The surface this antibody Fv covers on ThiS, a thiamine biosynthesis protein from Vibrio, has two characters. One part is a largely nonpolar stretch of strands and loops with an exposed phenylalanine. The other is a lysine-rich loop running into a short helix. Every structure and binding outcome described here is a computational estimate, and none has been measured.

Target sequence: MNEVVVTINDKLTNIGMESSLIEVLDEQGIPSEGCAIALNNKVIPKSKWNTIQIQKGDTLSVFRAIAGG

Starting design: VH: QVELVQSGAEVKKPGESLKISCKGSGYTSDYYKDGWVRQAPGKGLEWMGEIVPILGTTEYSPSFQGQVTISADKSISTAYLQWSSLKASDTAMYYCARGLLWEDYFEYWGQGTLVTVSS VL: DIALTQPASVSGSPGQSITISCTGTSSDVDGLDYVSWYQQHPGKAPKLMIYEASKRASGVSNRFSGSKSGNTASLTISGLQAEDEADYYCSSEGDSINSLVFGGGTKLTVL

Folding the sequences together gives this model.
Amino acid sequence: MNEVVVTINDKLTNIGMESSLIEVLDEQGIPSEGCAIALNNKVIPKSKWNTIQIQKGDTLSVFRAIAGG
Amino acid sequence: QVELVQSGAEVKKPGESLKISCKGSGYTSDYYKDGWVRQAPGKGLEWMGEIVPILGTTEYSPSFQGQVTISADKSISTAYLQWSSLKASDTAMYYCARGLLWEDYFEYWGQGTLVTVSS
Amino acid sequence: DIALTQPASVSGSPGQSITISCTGTSSDVDGLDYVSWYQQHPGKAPKLMIYEASKRASGVSNRFSGSKSGNTASLTISGLQAEDEADYYCSSEGDSINSLVFGGGTKLTVL
């Protein structure tokens, strides 16, 4: 099993090895519309989501700020 | 409706300090970023940097790193741009702009603050 | 660093269509999916016209359209009107995370 452990919103989570940020969102069922993502407390713009790879021990914070959503 | 109101025009001398402000109203989300954009007379737009008030994080263009300080007071929806020692080359129009964290653009813009630095 | 190159000026007659180009220097053409376009009239703040390469901002006329091909984004204005005379800037995320880059701007003259 080629997985690494990361933290997503304070929860230890297994993700596929060499996953991009967008792939992690897909694996976790997180919609890409209306989300902002911080990787190790740094906001990652959408234009970089397909190229940023997530590493073992990384921390992701997912902000879904759509009112009522 | 959403509005960004900037502080008034400034006439300063080289070496003086300055802090200008950008106050937002009508914005319903806490997940926003405030950017500062310089436009020298007759020139184009230059992104200076931005702040994400809910995270307390700032980013600066390499051209402006160490040249200015960007800060915010989230409780009053206000961002600040400040210089410790103005130069004549700081003469420009300064715009603040606001967008949501998940956007790669700034939808709302302040009216601009003209800063004139001359002897 | 990413640079966005725009023509310094373009011109057209009322009723014509014109296109303003914005060419990136990066081989990362996917970044142009997030190009935005701003209009700036003299003495006024920039106004968002197009975001995510082709989406019109709220209240923007359908005479304005955006597209991309390869490493070039384009703003097309159809049915030119005198009020379209302004400076136009493209923007994109830069090489550094959370940095923004503007093109040099294009002055549109309506003759």

Residues are numbered sequentially along each chain, not by an antibody scheme. Binder residues are marked VH or VL, and the rest belong to the target.

At the start, VH Y31 and VH L55 lie against F63, while VH L101 and VH W102 cover A36. VH E59 forms a salt bridge with K42, and the light chain follows the segment from K42 to K48. Each round is built on and compared with the reference, the best design so far, which is initially the starting design.

Round 1 makes the edit VL I97Y, and predicted affinity is about the same. In CDR-L3, the isoleucine rests against K42, I44 and K48. Tyrosine keeps those neighbours and also reaches P45 and I52. There appears to be room for a ring here, but the wider coverage brings no evident benefit, and the edit is set aside.

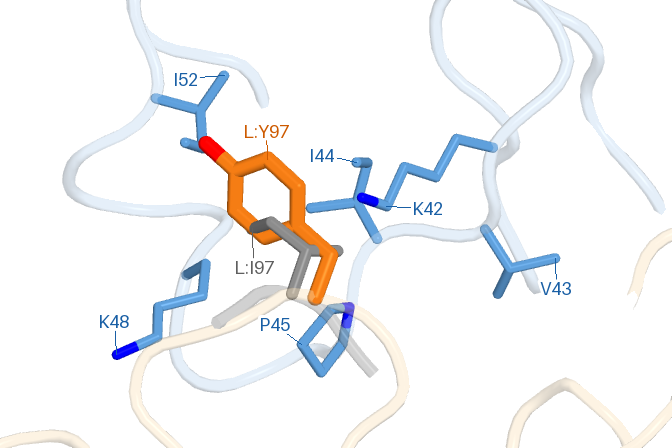
VL I97Y near K42, I44, P45, K48 and I52, with the old side chain in gray, the new one in orange and target residues in blue. These views use one predicted model apiece and draw its polar contacts as dashes; the text counts only contacts that most of the models share.

With VL G31Y in round 2, predicted affinity is essentially unchanged. The CDR-L1 glycine has no lasting contact with the target, and the tyrosine only grazes S47, while VH L101 loses touch with A36. The added bulk seems to find little to rest on, so the reference stands.

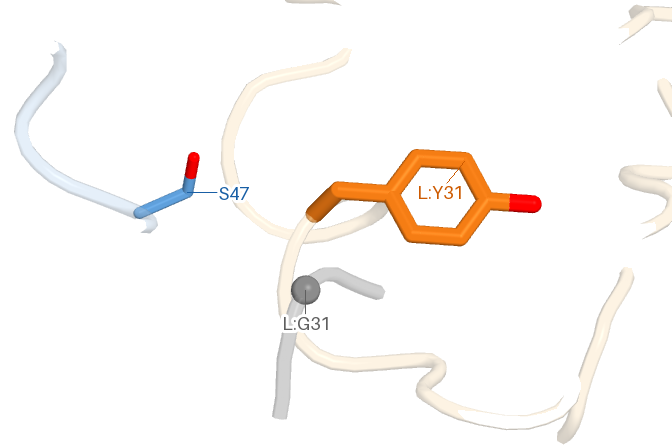
VL G31Y beside target S47.

Round 3 tries VH W102L, and predicted affinity is lower. This CDR-H3 tryptophan spreads over G34, C35, A36 and A65, small residues that can accommodate a broad, flat ring. The leucine cannot be placed reliably in the model, so contacts offer no firm explanation. The reference keeps its tryptophan.

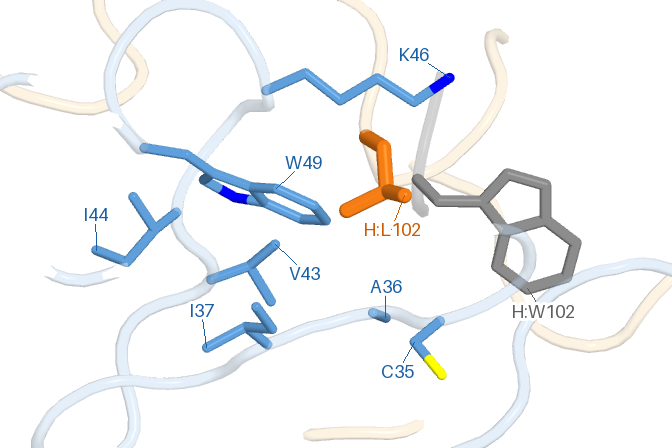
VH W102L among target C35, A36, V43 and K46.

Round 4 combines VL Y34F+N98S and leaves predicted affinity about level. Phenylalanine in CDR-L1 meets K46 and S47 as tyrosine does, and serine in CDR-L3 preserves the asparagine's hydrogen bond to the V43 backbone. VH L101 trades A36 for F63. Both edits conserve the local interaction, which probably explains the result, and neither is kept.

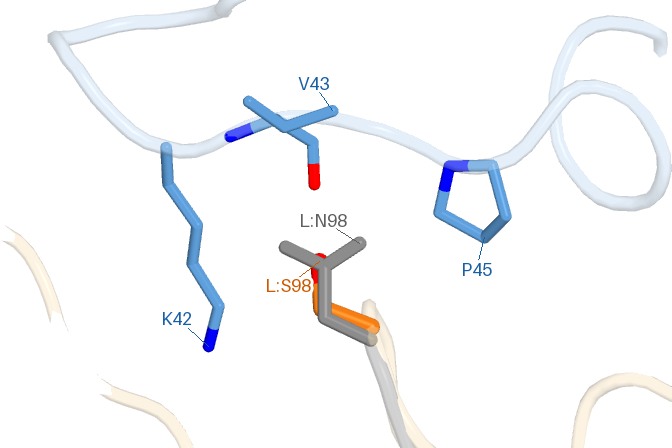
VL N98S with target K42, V43 and P45.

In round 5 the edit is VH W102G, and predicted affinity is higher. The tryptophan's contacts with G34, C35, A36 and A65 give way to a hydrogen bond between the glycine backbone and that of K46. VH E103 gains a salt bridge to the same lysine, VH L101 reaches F63 and VH Y31 reaches I66, although VL Y34 loses K46.

Since leucine fares worse than tryptophan, smaller size alone is not the explanation. More likely, glycine's backbone freedom lets the loop settle against the start of the helix. This variant becomes the reference.

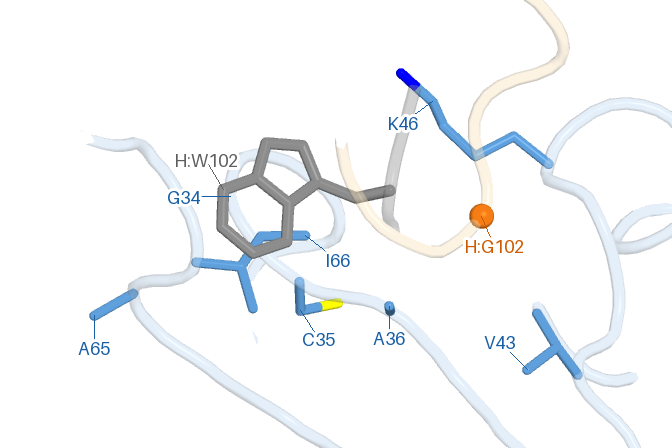
VH W102G with target G34, C35, A36, K46 and A65.

Round 6 brings VL Y34N+E93L+N98I, with no clear change in predicted affinity. VL N34 only brushes S47, where the tyrosine lay against it. VL L93 exchanges the glutamate's hydrogen bond to S47 for nonpolar contact with P45, and VL I98 leaves V43 and its backbone for K42. The reference's salt bridge from VL E52 to K46 disappears, as does the contact of VL I97 with K42. New packing may offset these losses, but the set is not carried forward.

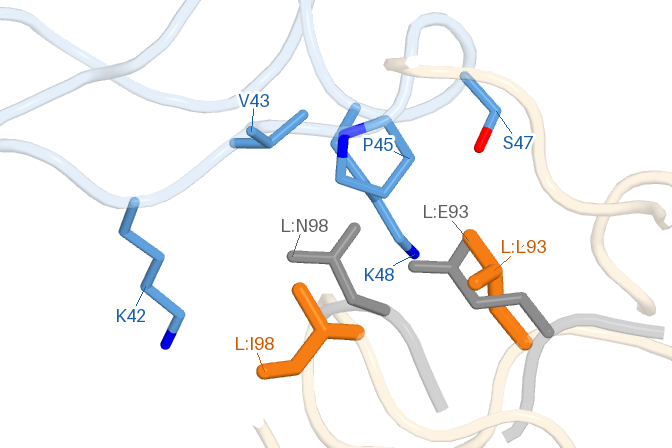
VL E93L+N98I along target K42, V43, P45 and S47.

For VL Y34S, in round 7, predicted affinity is lower. Serine fails to maintain the ring's contact with S47, and the VL E52 bridge to K46 is lost, though VH Y31 picks up A65. A ring here plausibly supports the interface at the helix. Asparagine loses the same bridge in round 6 without a net penalty, perhaps because it still reaches S47 or because its companion edits compensate. Tyrosine stays.

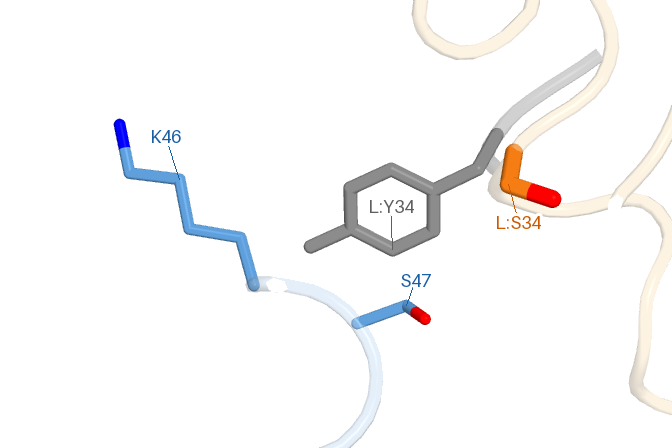
VL Y34S beside target K46 and S47.

Round 8 joins VH S29F+L100K with VL E93P, and predicted affinity is higher. VH S29 in CDR-H1 skims I66, and VH L100 in CDR-H3 skims I66 through G68; neither replacement holds a contact. VL P93 sits against S47 in place of the glutamate's hydrogen bond. VH D104 now bonds to S47, and the VL G94 backbone to K48, while VH Y31 loses F63 and VH L101 loses A36 and V43.

Proline may shape CDR-L3 to suit the helix, but this round cannot assign credit. All three edits enter the reference.

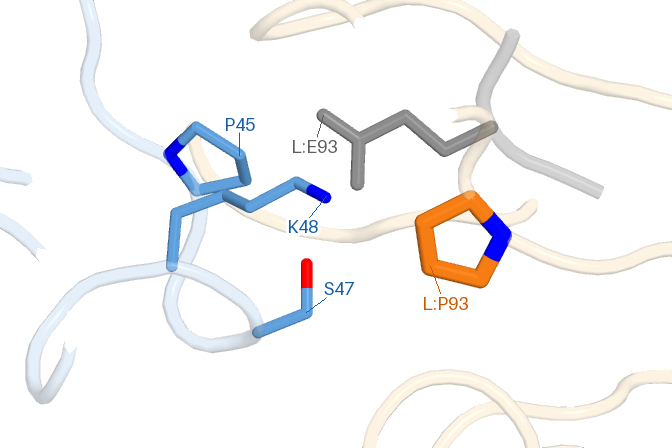
VL E93P with target P45, S47 and K48.

Round 9 reverses one of them with VH K100L, and predicted affinity holds about steady. Leucine recovers its faint contact with I66, A67 and G68, where lysine has none. The lysine therefore seems unnecessary for the previous gain, though it remains in the reference.

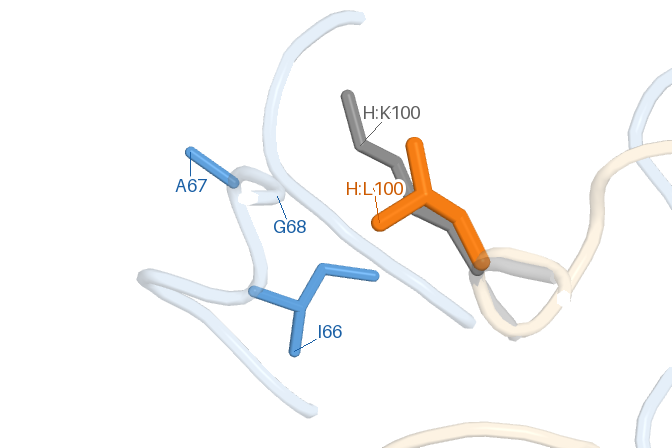
VH K100L near target I66, A67 and G68.

VH Y27I and VL D95Q come together in round 10, where predicted affinity is higher. The CDR-H1 edit removes a glancing contact with G69, and the CDR-L3 glutamine stays as marginal to K48 as the aspartate. The larger changes lie elsewhere. VH D30 settles against A65 and hydrogen-bonds to the I66 backbone, VH Y31 shifts from I66 to F63, and the VH E59 bridge to K42 opens. A repositioned CDR-H1 is a plausible cause, but neither edit is tested alone. Both are carried forward.

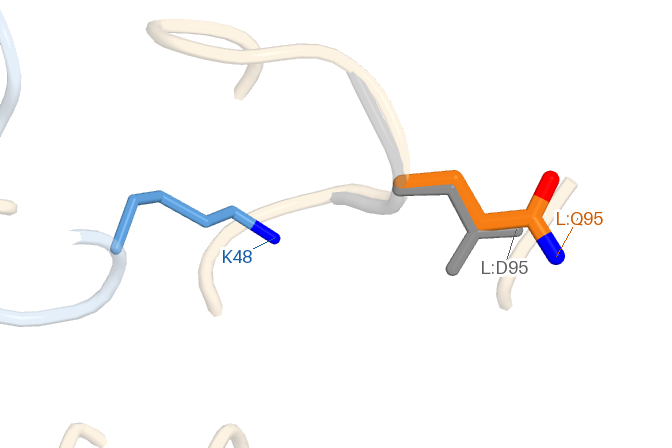
VL D95Q beside target K48.

Round 11 tests VH L55A+E103D, and predicted affinity is lower. In CDR-H2, leucine covers N41 and F63, whereas alanine scarcely reaches N41. In CDR-H3, aspartate retains the charge but is a methylene shorter, and the salt bridge to K46 is gone. VH D30 also loses A65, and VH L101 loses F63. Either shortening could be responsible, and both are dropped.

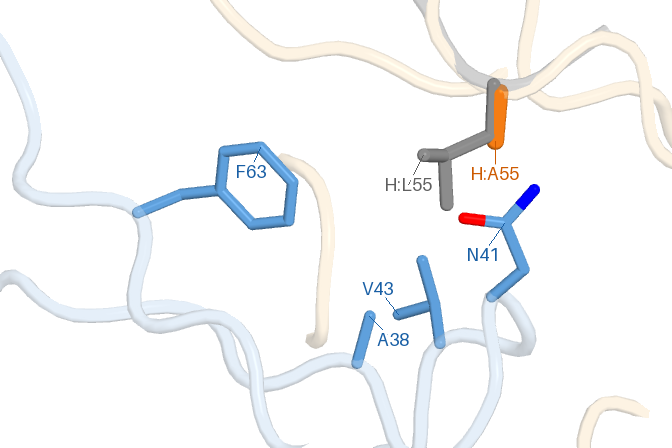
VH L55A among target A38, N41, V43 and F63.

After VH D104T in round 12, predicted affinity is lower. The CDR-H3 aspartate hydrogen-bonds to S47, while threonine only skirts P45 and S47, and VL P93 comes away from that serine too. A restored VH E59 bridge to K42 and contact between VL I97 and P45 do not make up the difference. A carboxylate probably suits this spot, since the start of a helix tends to favor negative charge. Aspartate is retained.

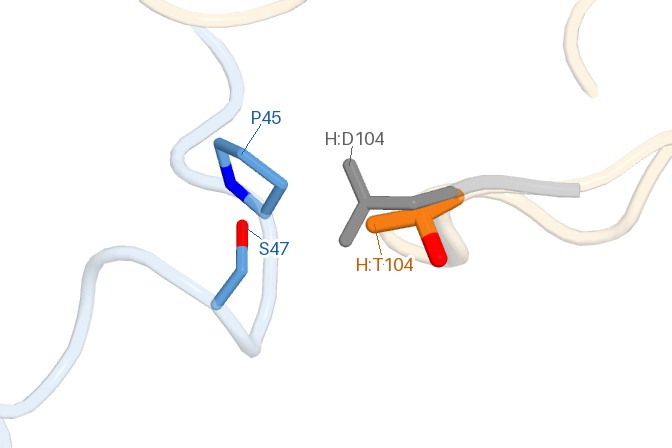
VH D104T with target P45 and S47.

Round 13 repeats VL I97Y on the current reference, and predicted affinity hardly moves. Tyrosine adds K48 and I52 to the isoleucine's K42 and I44. VH E59 pairs with K42, and VL N98 closes against V43. As in round 1, a broader footprint gives no predicted advantage, so isoleucine stays.

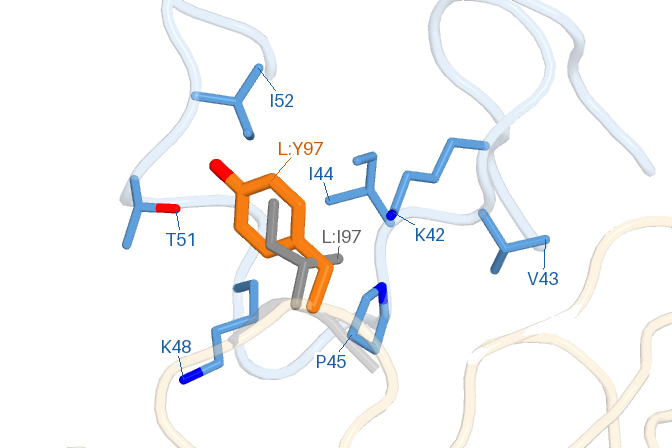
VL I97Y with target K42, I44, K48 and I52.

The edit in round 14 is VH D30L, for which predicted affinity is similar to the reference. Aspartate lies against A65 and I66 and bonds to the I66 backbone; leucine merely brushes R64 and I66. The contacts do not explain why this loss is tolerated, and the result cautions against crediting that bond for round 10. The edit is not adopted.

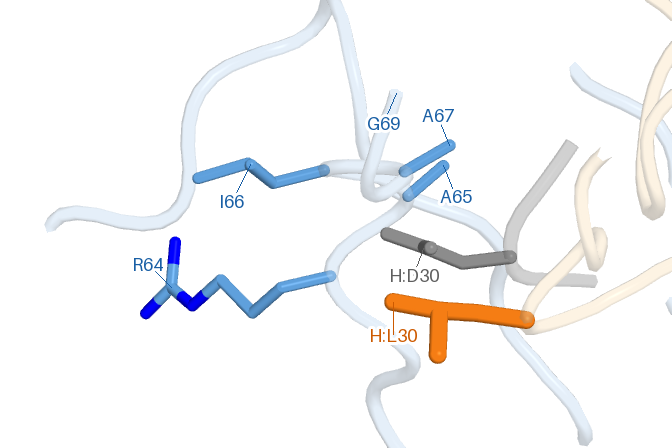
VH D30L near target R64, A65 and I66.

Round 15 introduces VL N98L, and predicted affinity stays roughly where it is. The hydrogen bond to the V43 backbone is replaced by nonpolar contact with K42, V43 and P45. This looks like an even trade, consistent with the varied residues tolerated here in rounds 4 and 6. The reference keeps asparagine.

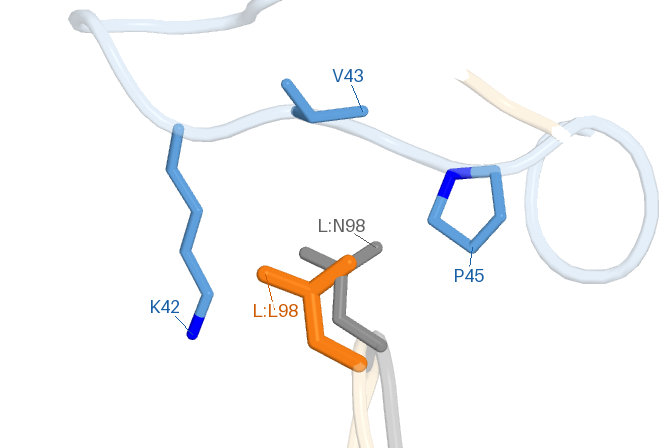
VL N98L along target K42, V43 and P45.

With VH I54G+D104G and VL P93E in round 16, predicted affinity is lower. The glycines remove a CDR-H2 contact with F63 and the CDR-H3 hydrogen bond to S47. VL E93 bonds to S47 where proline rested on it, but the VL G94 bond to K48 is lost, as is the VH D30 contact with A65. VL I97 moves from I44 to P45, VL N98 leans on V43, and VH E59 regains K42. Losing VH D104 fits round 12, though any of the edits may contribute. None is kept.

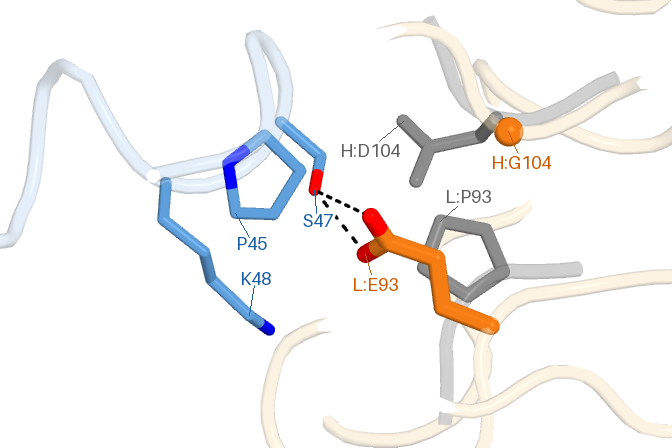
VL P93E and VH D104G around target P45, S47 and K48.

Round 17 makes VL D30A, with predicted affinity about unchanged. This CDR-L1 aspartate only just reaches N50, and alanine makes no stable contact. The position appears peripheral, and the reference is left as it is.

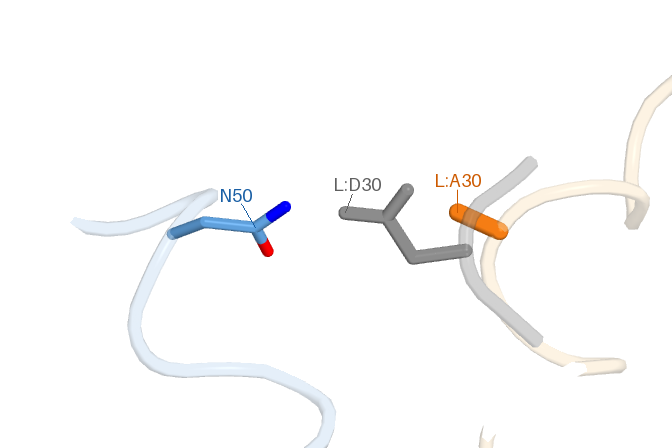
VL D30A near target N50.

The best design overall is the reference from round 10, carrying VH Y27I+S29F+L100K+W102G and VL E93P+D95Q. Its predicted affinity is far higher than that of the start, and its interface is modelled with confidence.

Final design: VH: QVELVQSGAEVKKPGESLKISCKGSGITFDYYKDGWVRQAPGKGLEWMGEIVPILGTTEYSPSFQGQVTISADKSISTAYLQWSSLKASDTAMYYCARGKLGEDYFEYWGQGTLVTVSS VL: DIALTQPASVSGSPGQSITISCTGTSSDVDGLDYVSWYQQHPGKAPKLMIYEASKRASGVSNRFSGSKSGNTASLTISGLQAEDEADYYCSSPGQSINSLVFGGGTKLTVL

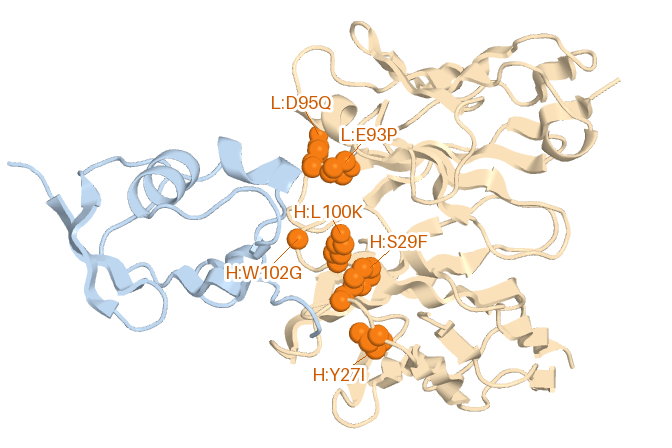
The whole final complex, with the target in pale blue, the binder in pale orange and side chains that differ from the start as orange spheres.

On this target, the predictions favor a close polar fit to the helix at K46 through K48. That means glycine at VH 102 for backbone pairing with K46, a glutamate at VH 103 long enough to reach that lysine alongside VL E52, and aspartate at VH 104 for S47. An aromatic ring at VL 34 supports this region, with VL P93 against S47 and the VL G94 backbone bonded to K48, although the proline's own contribution is not isolated. Around F63 and V43, the favored design supplies hydrophobic side chains from VH Y31, VH V52, VH I54, VH L55 and VH L101.

The edits to avoid are leucine at VH 102, serine at VL 34, loss of the VH 104 carboxylate, and the combinations that trim the cover on F63 together with an acidic contact to the helix. VH 30, VH 100, VL 30, VL 31, VL 97 and VL 98 tolerate the replacements tried. Extra bulk at the rim and a salt bridge to K42 show no consistent link with higher predicted affinity.